Fitting a nanobody to a charged helical surface

A protein surface that mixes small residues with long, charged ones poses two problems at once. A binder must lie close against the shallow, nonpolar parts, and it must also accommodate charges that water already solvates well. The surface here belonged to a nucleotidyltransferase family protein from Cyanophyceae, and the binder was a nanobody of 113 residues. All the structures and binding effects described came from calculation, not experiment.

The target sequence was: MTTRSMKPIAKEEVLAQLKALKPELAQRYGVGQIGVFGSVARNEAHEESDIDVVVQMLPDILKRASLKAELEEKFGRDVDVIRYWHGMNQFLKARIDQEAVYA

The starting nanobody was: DVQLVESGGGLVQPGGSLRLSCAASESIVRKFGMAWYRQGPGEQRELVAVISRKGEPVYADSVKGRFTISRDNAKNMVYLLMSNLRPEDTAVYYCNRIYAGPWGQGTQVTVSS

Numbering ran sequentially along each chain, without an antibody scheme. The site centred on a target helix bearing I61, L62, A65, A69, E70 and E73, flanked by helical R28 and Y29 and by D78 in a loop. The binder's framework L47 and CDR2 residues V50 and V58 gathered around target L62. Its CDR2 also offered R53 and K54 to D78, while F32 in CDR1 and R97, I98 and Y99 in CDR3 covered the other side of the site.

Each candidate was made from the template, meaning the best design so far, and compared with it. Every edit was to the nanobody.

S52->A with R53->N, both in CDR2, yielded a looser predicted binder. S52 had only grazed target K68, whereas R53 had formed a salt bridge with target D78. The candidate could not be placed reliably on the target. Losing the positive charge was a plausible cause, though the edits were not separated.

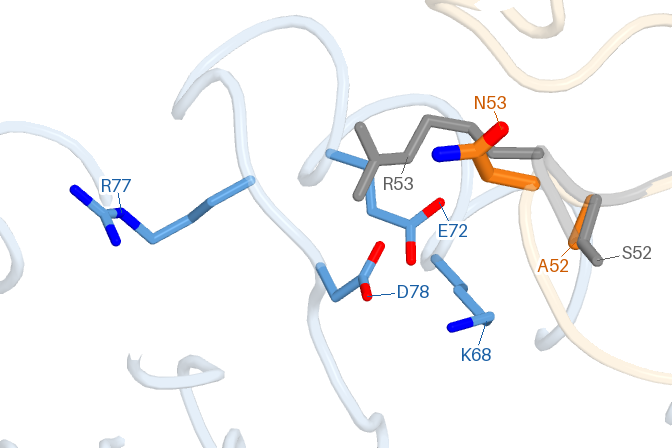
R53->N and S52->A are laid onto the earlier pose near target K68, E72 and D78, with old side chains gray, new ones orange and target residues blue. In every panel, a dashed line is a polar contact in that particular model; the description keeps to bonds found in a majority of the models.

For Y99->D in CDR3, the computed verdict was an impaired binder. The tyrosine had rested against target R28 and Y29. Aspartate might have been expected to pair with that arginine, but target E70 also lay nearby and could have repelled it. No dependable binding geometry emerged to test that reading.

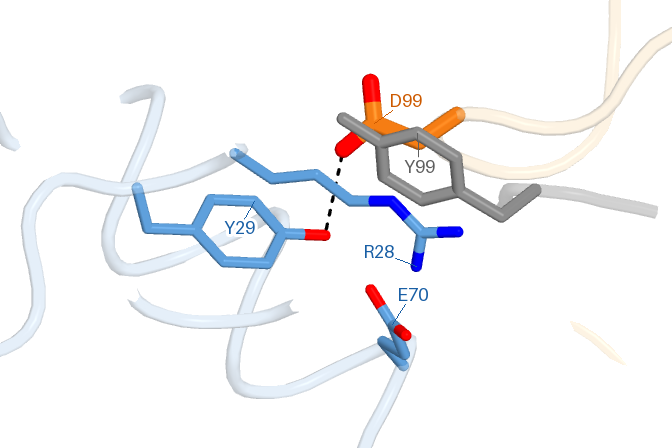
Y99->D is shown with target R28, Y29 and E70.

The variant with V50->Y in CDR2 and I98->K in CDR3 was predicted to bind far worse than the template. V50 had touched target L62 and A65, and I98 had touched A69 and E70. The new complex was uncertain, so one could only suspect that a bulky ring or a long, charged chain fitted poorly against the helix.

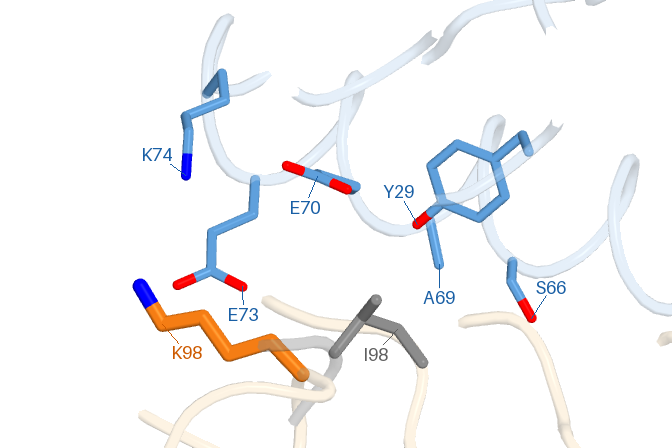
I98->K is laid onto the earlier pose beside target S66, A69, E70 and E73.

R53->N with K54->S gave looser modelled binding. Both CDR2 residues had formed salt bridges with target D78, and both replacements were shorter and neutral. The binder's position became unclear, consistent with this loop needing positive charge opposite the aspartate.

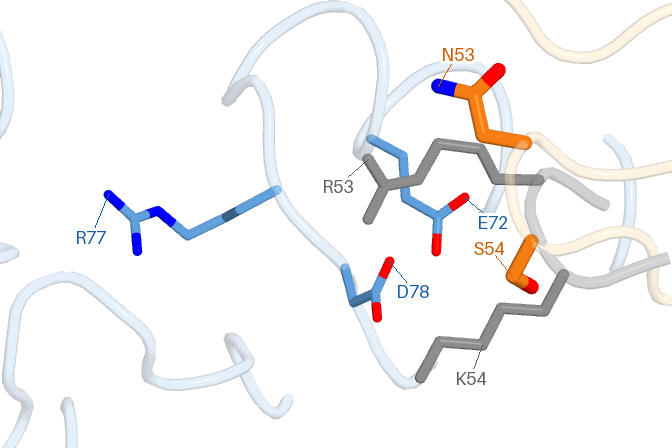
R53->N and K54->S appear with target E72, R77 and D78.

For R53->N with V58->L, the prediction was a severely impaired binder, again without a trustworthy placement. Besides giving up the arginine's bridge to target D78, this candidate enlarged a CDR2 valine that had nestled against target I61, L62 and A65. Leucine kept the nonpolar character but may have been the wrong shape; it was never tried alone.

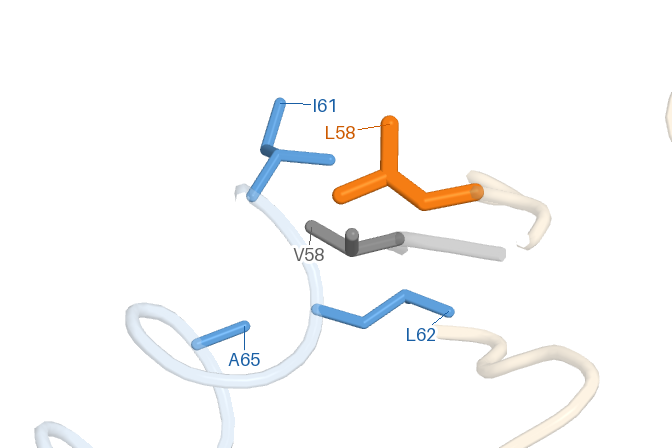
V58->L is shown with target I61, L62 and A65.

The I98->P variant, edited in CDR3, was a better predicted binder than the template. Isoleucine had lain against target A69 and E70, while proline lay against S66 and A69. Its compact ring probably suited those small residues, and its restricted backbone may have steadied the loop. This candidate became the template.

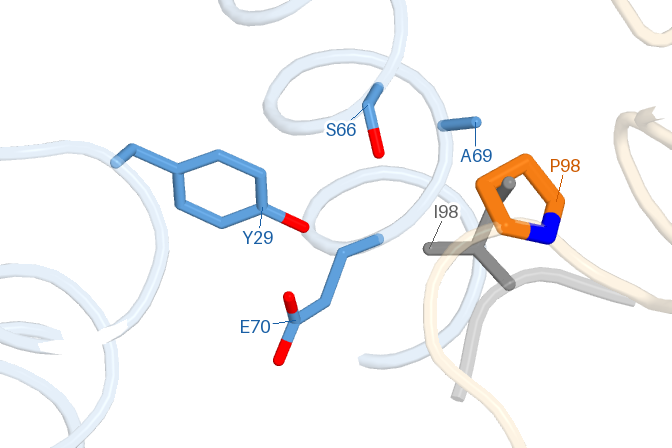
I98->P is shown with target S66, A69 and E70.

F32->Y in CDR1 with R97->D in CDR3 yielded a much looser computed binder. Both original residues had leaned on target E73, and R97 had also formed a salt bridge with it. The modelling settled on no reliable arrangement. Putting an acid opposite a glutamate was the likelier problem, though the added hydroxyl could have contributed.

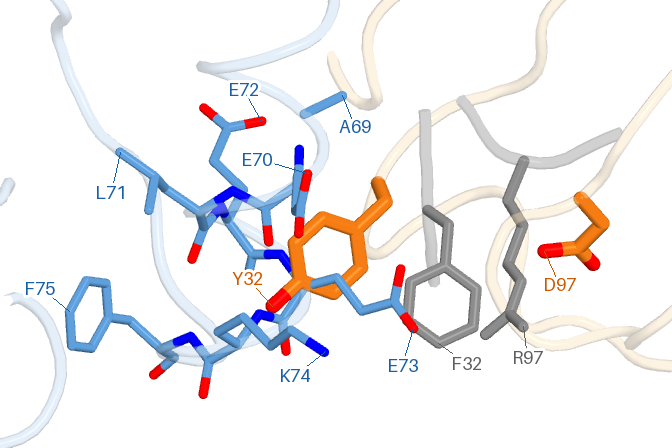
F32->Y and R97->D are laid onto the earlier pose around target E70, E73 and K74.

For G33->S in CDR1 with K54->R in CDR2, the modelled verdict was a roughly equivalent binder. Glycine had brushed target A69, and serine brushed A69 and E72. Arginine preserved the lysine's bridge to target D78, and binder Y99 gained contact with target E70. The chemistry had changed little, and neither edit was kept at this point.

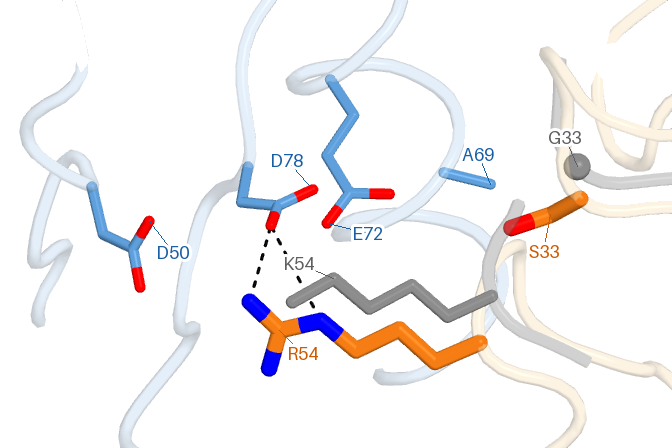
K54->R and G33->S appear with target A69, E72 and D78.

The variant with G33->S and, in CDR2, S52->L was predicted to bind far better than the template. Where S52 had hardly reached target K68, leucine settled against A65 and K68, and S33 now sat firmly against target A69. Binder V50 shifted from target A65 toward L62, and P98 lost touch with S66. Leucine probably filled spare room beside the alanine and the lysine's hydrocarbon stem. Since G33->S had accompanied no gain earlier, leucine looked important, but the two may have cooperated. Both entered the template.

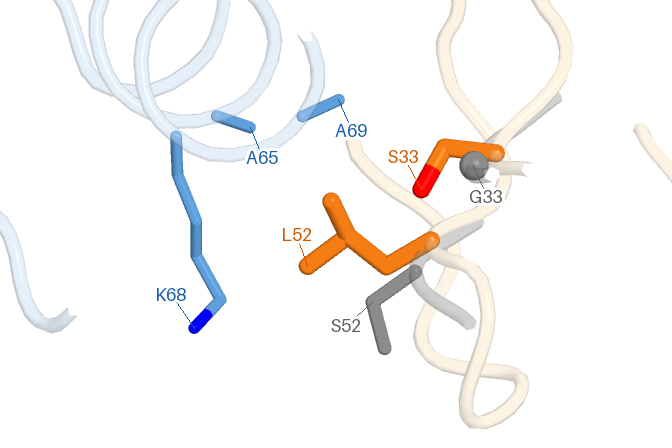
S52->L and G33->S are shown with target A65, K68 and A69.

P98->I with Y99->D, both in CDR3, gave much looser predicted binding. Isoleucine still touched target A69. Aspartate exchanged the tyrosine's contacts with target R28 and Y29 for a salt bridge to R28, but came close to the like charge of E70. Binder V50 and R97 also lost their packing against target S66 and E73, respectively. The new bridge evidently could not offset the other changes.

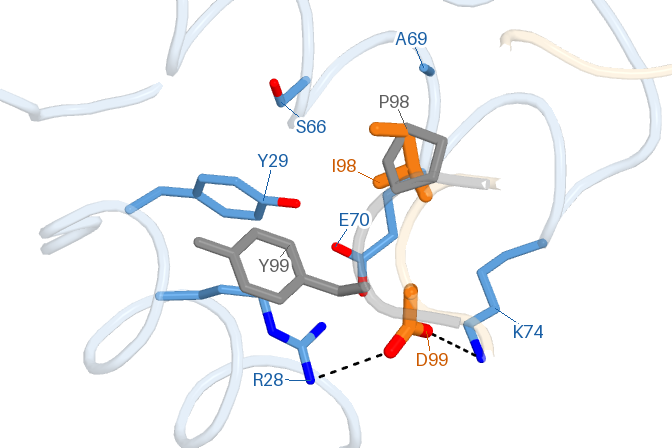
Y99->D and P98->I appear with target R28, Y29, A69 and E70.

For K54->R with Y99->G, the computed verdict was an improved binder. R54 kept the bridge to target D78, while glycine only skimmed R28, Y29 and E70, giving up the tyrosine's packing. Elsewhere, binder R53 gained a salt bridge with target E72, and P98 regained S66. Removing the ring may have let the nanobody seat better, although neither edit was tested alone. Both were carried into the template.

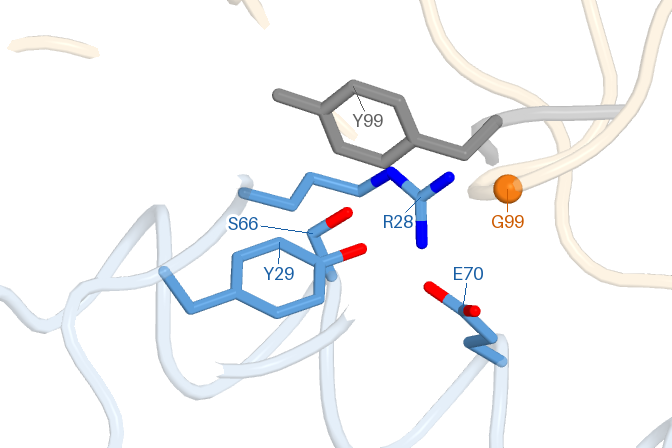
Y99->G is shown with target R28, Y29, S66 and E70.

The P98->I and G99->R variant was a far worse modelled binder than the template. Isoleucine retained the proline's contacts with target S66 and A69, and arginine pressed against E70 where glycine had barely reached. However, binder R53 lost its bridge to E72, and V50 and R97 lost their packing on S66 and E73. A bulkier CDR3 seemed to disturb the fit across the interface.

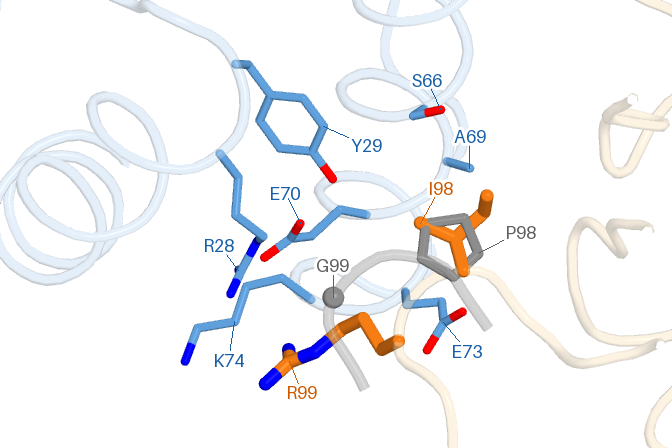
P98->I and G99->R appear with target R28, S66, A69 and E70.

R54->Y in CDR2 with P98->W in CDR3 yielded a much looser predicted binder, with no convincing docked structure. Tyrosine could not replace the charge that had paired with target D78, and tryptophan was probably too large for the proline's place against S66 and A69. Either could have been responsible.

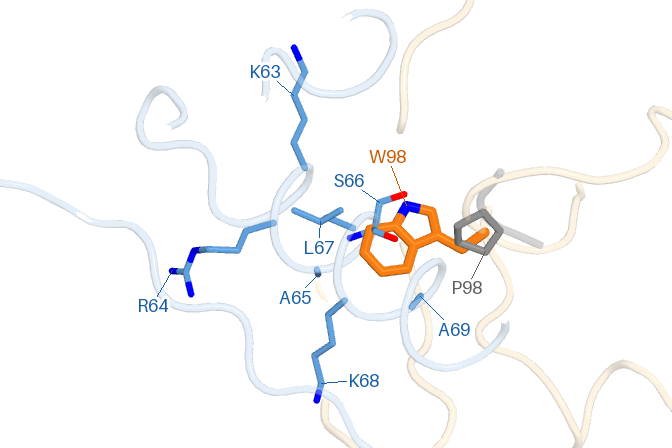
P98->W is laid onto the earlier pose along target A65, S66 and A69.

For S33->T in CDR1, the prediction was a severely impaired binder. Threonine touched target A69 just as serine had, but binder L52 lost both A65 and K68, and V50 lost S66. One extra methyl group apparently wedged CDR2 away from the helix, suggesting that this position had room for glycine or serine and little more.

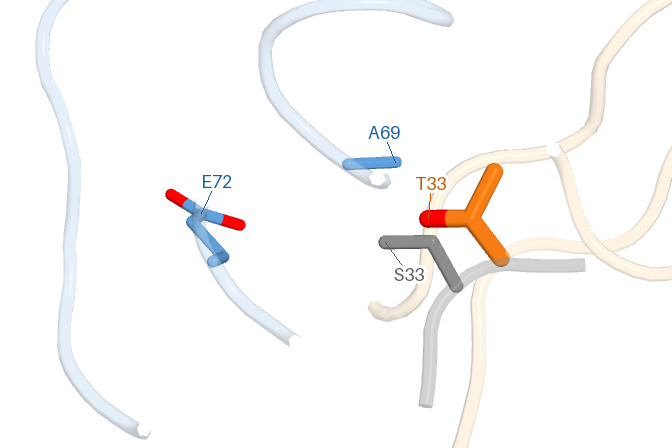
S33->T is shown with target A69 and E72.

The variant with F32->M in CDR1 and R53->S in CDR2 was computed to bind worse than the template. Methionine made only glancing contact with target E73, where phenylalanine had packed. Serine scarcely reached target E72, and the arginine's bridges to E72 and D78 were gone. Both losses were plausible contributors.

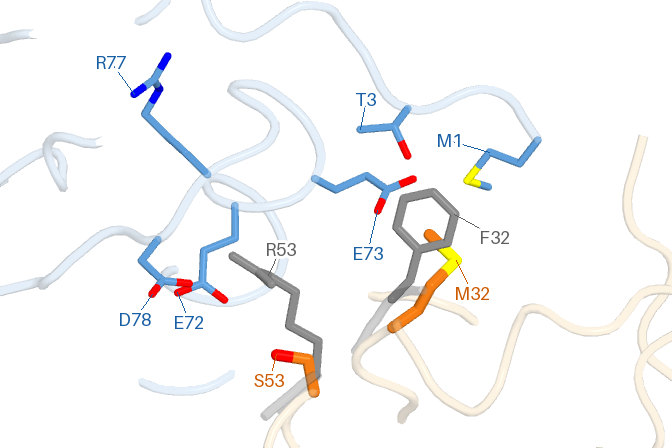
R53->S and F32->M appear with target E72, E73 and D78.

F32->Y with G99->E gave much looser modelled binding. Tyrosine still lay against target E73, and glutamate turned the glycine's faint contact with target R28 into packing and a salt bridge. Yet binder R53 lost E72, and P98 lost S66. Reaching R28 may have compromised the overall seating, though the tyrosine's share remained unknown.

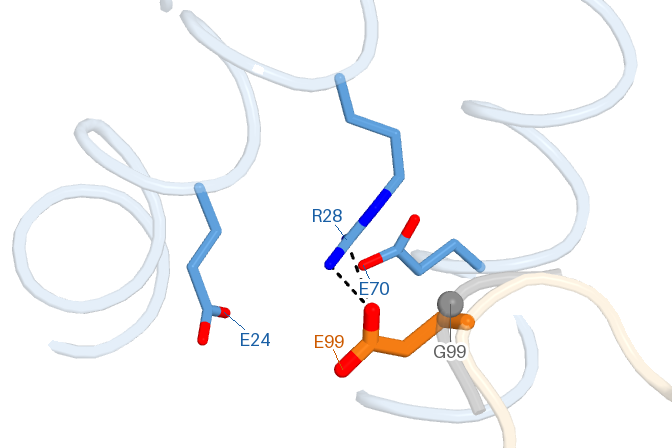
G99->E is shown with target E24, R28 and E70.

For R97->H in CDR3, the computed verdict was a greatly impaired binder. Arginine had both packed and paired its charge with target E73; histidine, shorter and mostly neutral, only brushed it. Binder P98 gained contact with target E70, which did not compensate. This single edit pointed to a need for reach and positive charge here.

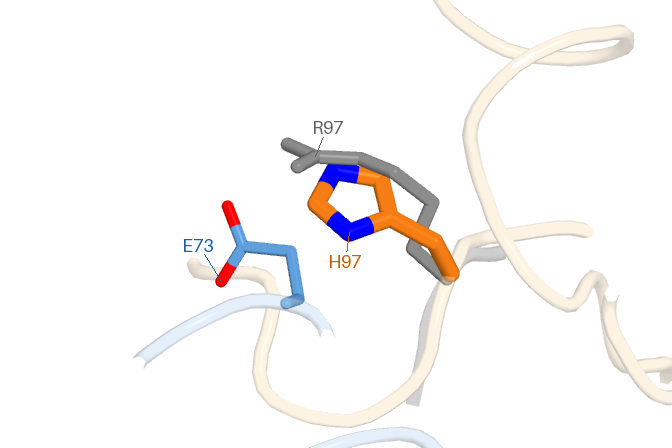
R97->H is shown with target E73.

The G99->Q variant was a worse predicted binder than the template. Unlike glycine, glutamine hydrogen bonded to target R28 and packed against R28 and E70, but binder R53 again lost its bridge to E72. With no other edit involved, this suggested that even a neutral side chain with good local contacts could cost more than it brought.

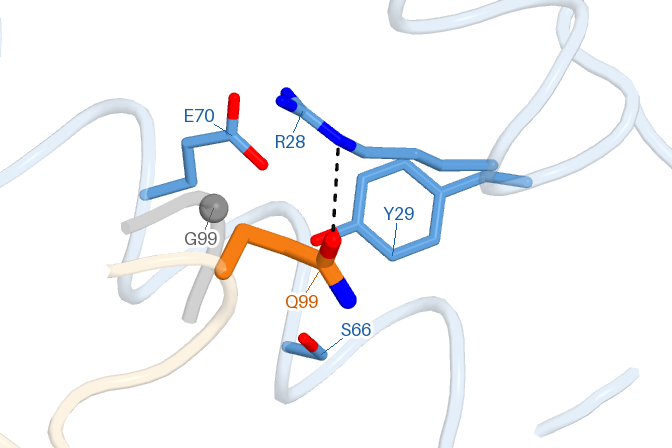
G99->Q is shown with target R28, Y29, S66 and E70.

L52->D with R53->W, both in CDR2, yielded a much looser computed binder. Aspartate kept no lasting contact with the target, despite the nearby K68 that leucine had packed against along with A65. Tryptophan merely grazed E72 and D78 in place of the arginine's bridges. The loop had surrendered both nonpolar fit and charge pairing.

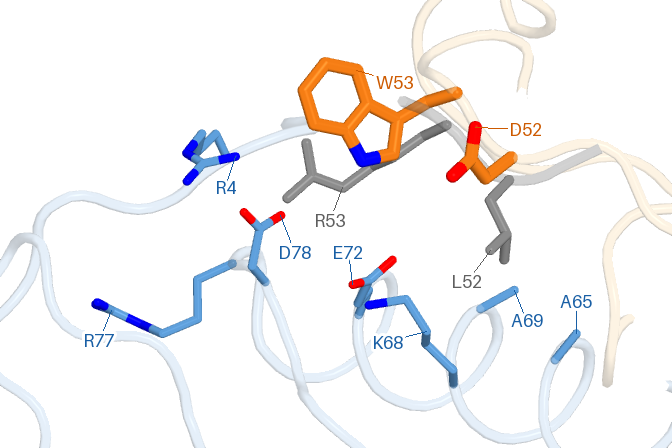
R53->W and L52->D appear with target A65, K68, E72 and D78.

The best design overall therefore carried G33->S, S52->L, K54->R, I98->P and Y99->G. It was predicted to bind far better than the starting nanobody, with a confidently modelled interface.

Its sequence was: DVQLVESGGGLVQPGGSLRLSCAASESIVRKFSMAWYRQGPGEQRELVAVILRRGEPVYADSVKGRFTISRDNAKNMVYLLMSNLRPEDTAVYYCNRPGAGPWGQGTQVTVSS

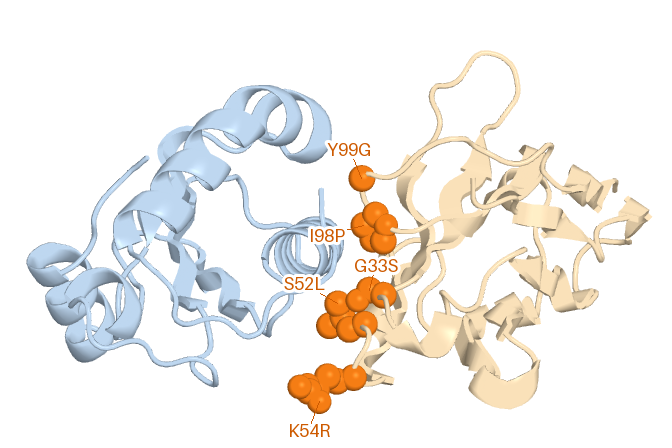
The final complex shows the target in pale blue and the binder in pale orange, with side chains that differ from the start as orange spheres.

What the predictions favored for this target was a close fit along the helix, held by positive charges. Binder L47, V50 and V58 covered the nonpolar patch around target L62, and leucine at 52 extended that cover to A65 and K68. Against target A69, compact residues did best: serine at 33 and proline at 98. Arginine at 97, accompanied by phenylalanine at 32, engaged target E73. Arginine at 53 paired with E72 and D78, although its replacements always came with another edit, and either lysine or arginine at 54 could bridge to D78.

The predictions argued against removing those positive charges, adding bulk at 33 or 98, or putting an acid at 52. At 99 they favored glycine, since side chains that reached target R28 or E70 tended to come with lost contacts elsewhere. On this surface, a new contact appeared worthwhile only when the rest of the nanobody could stay seated.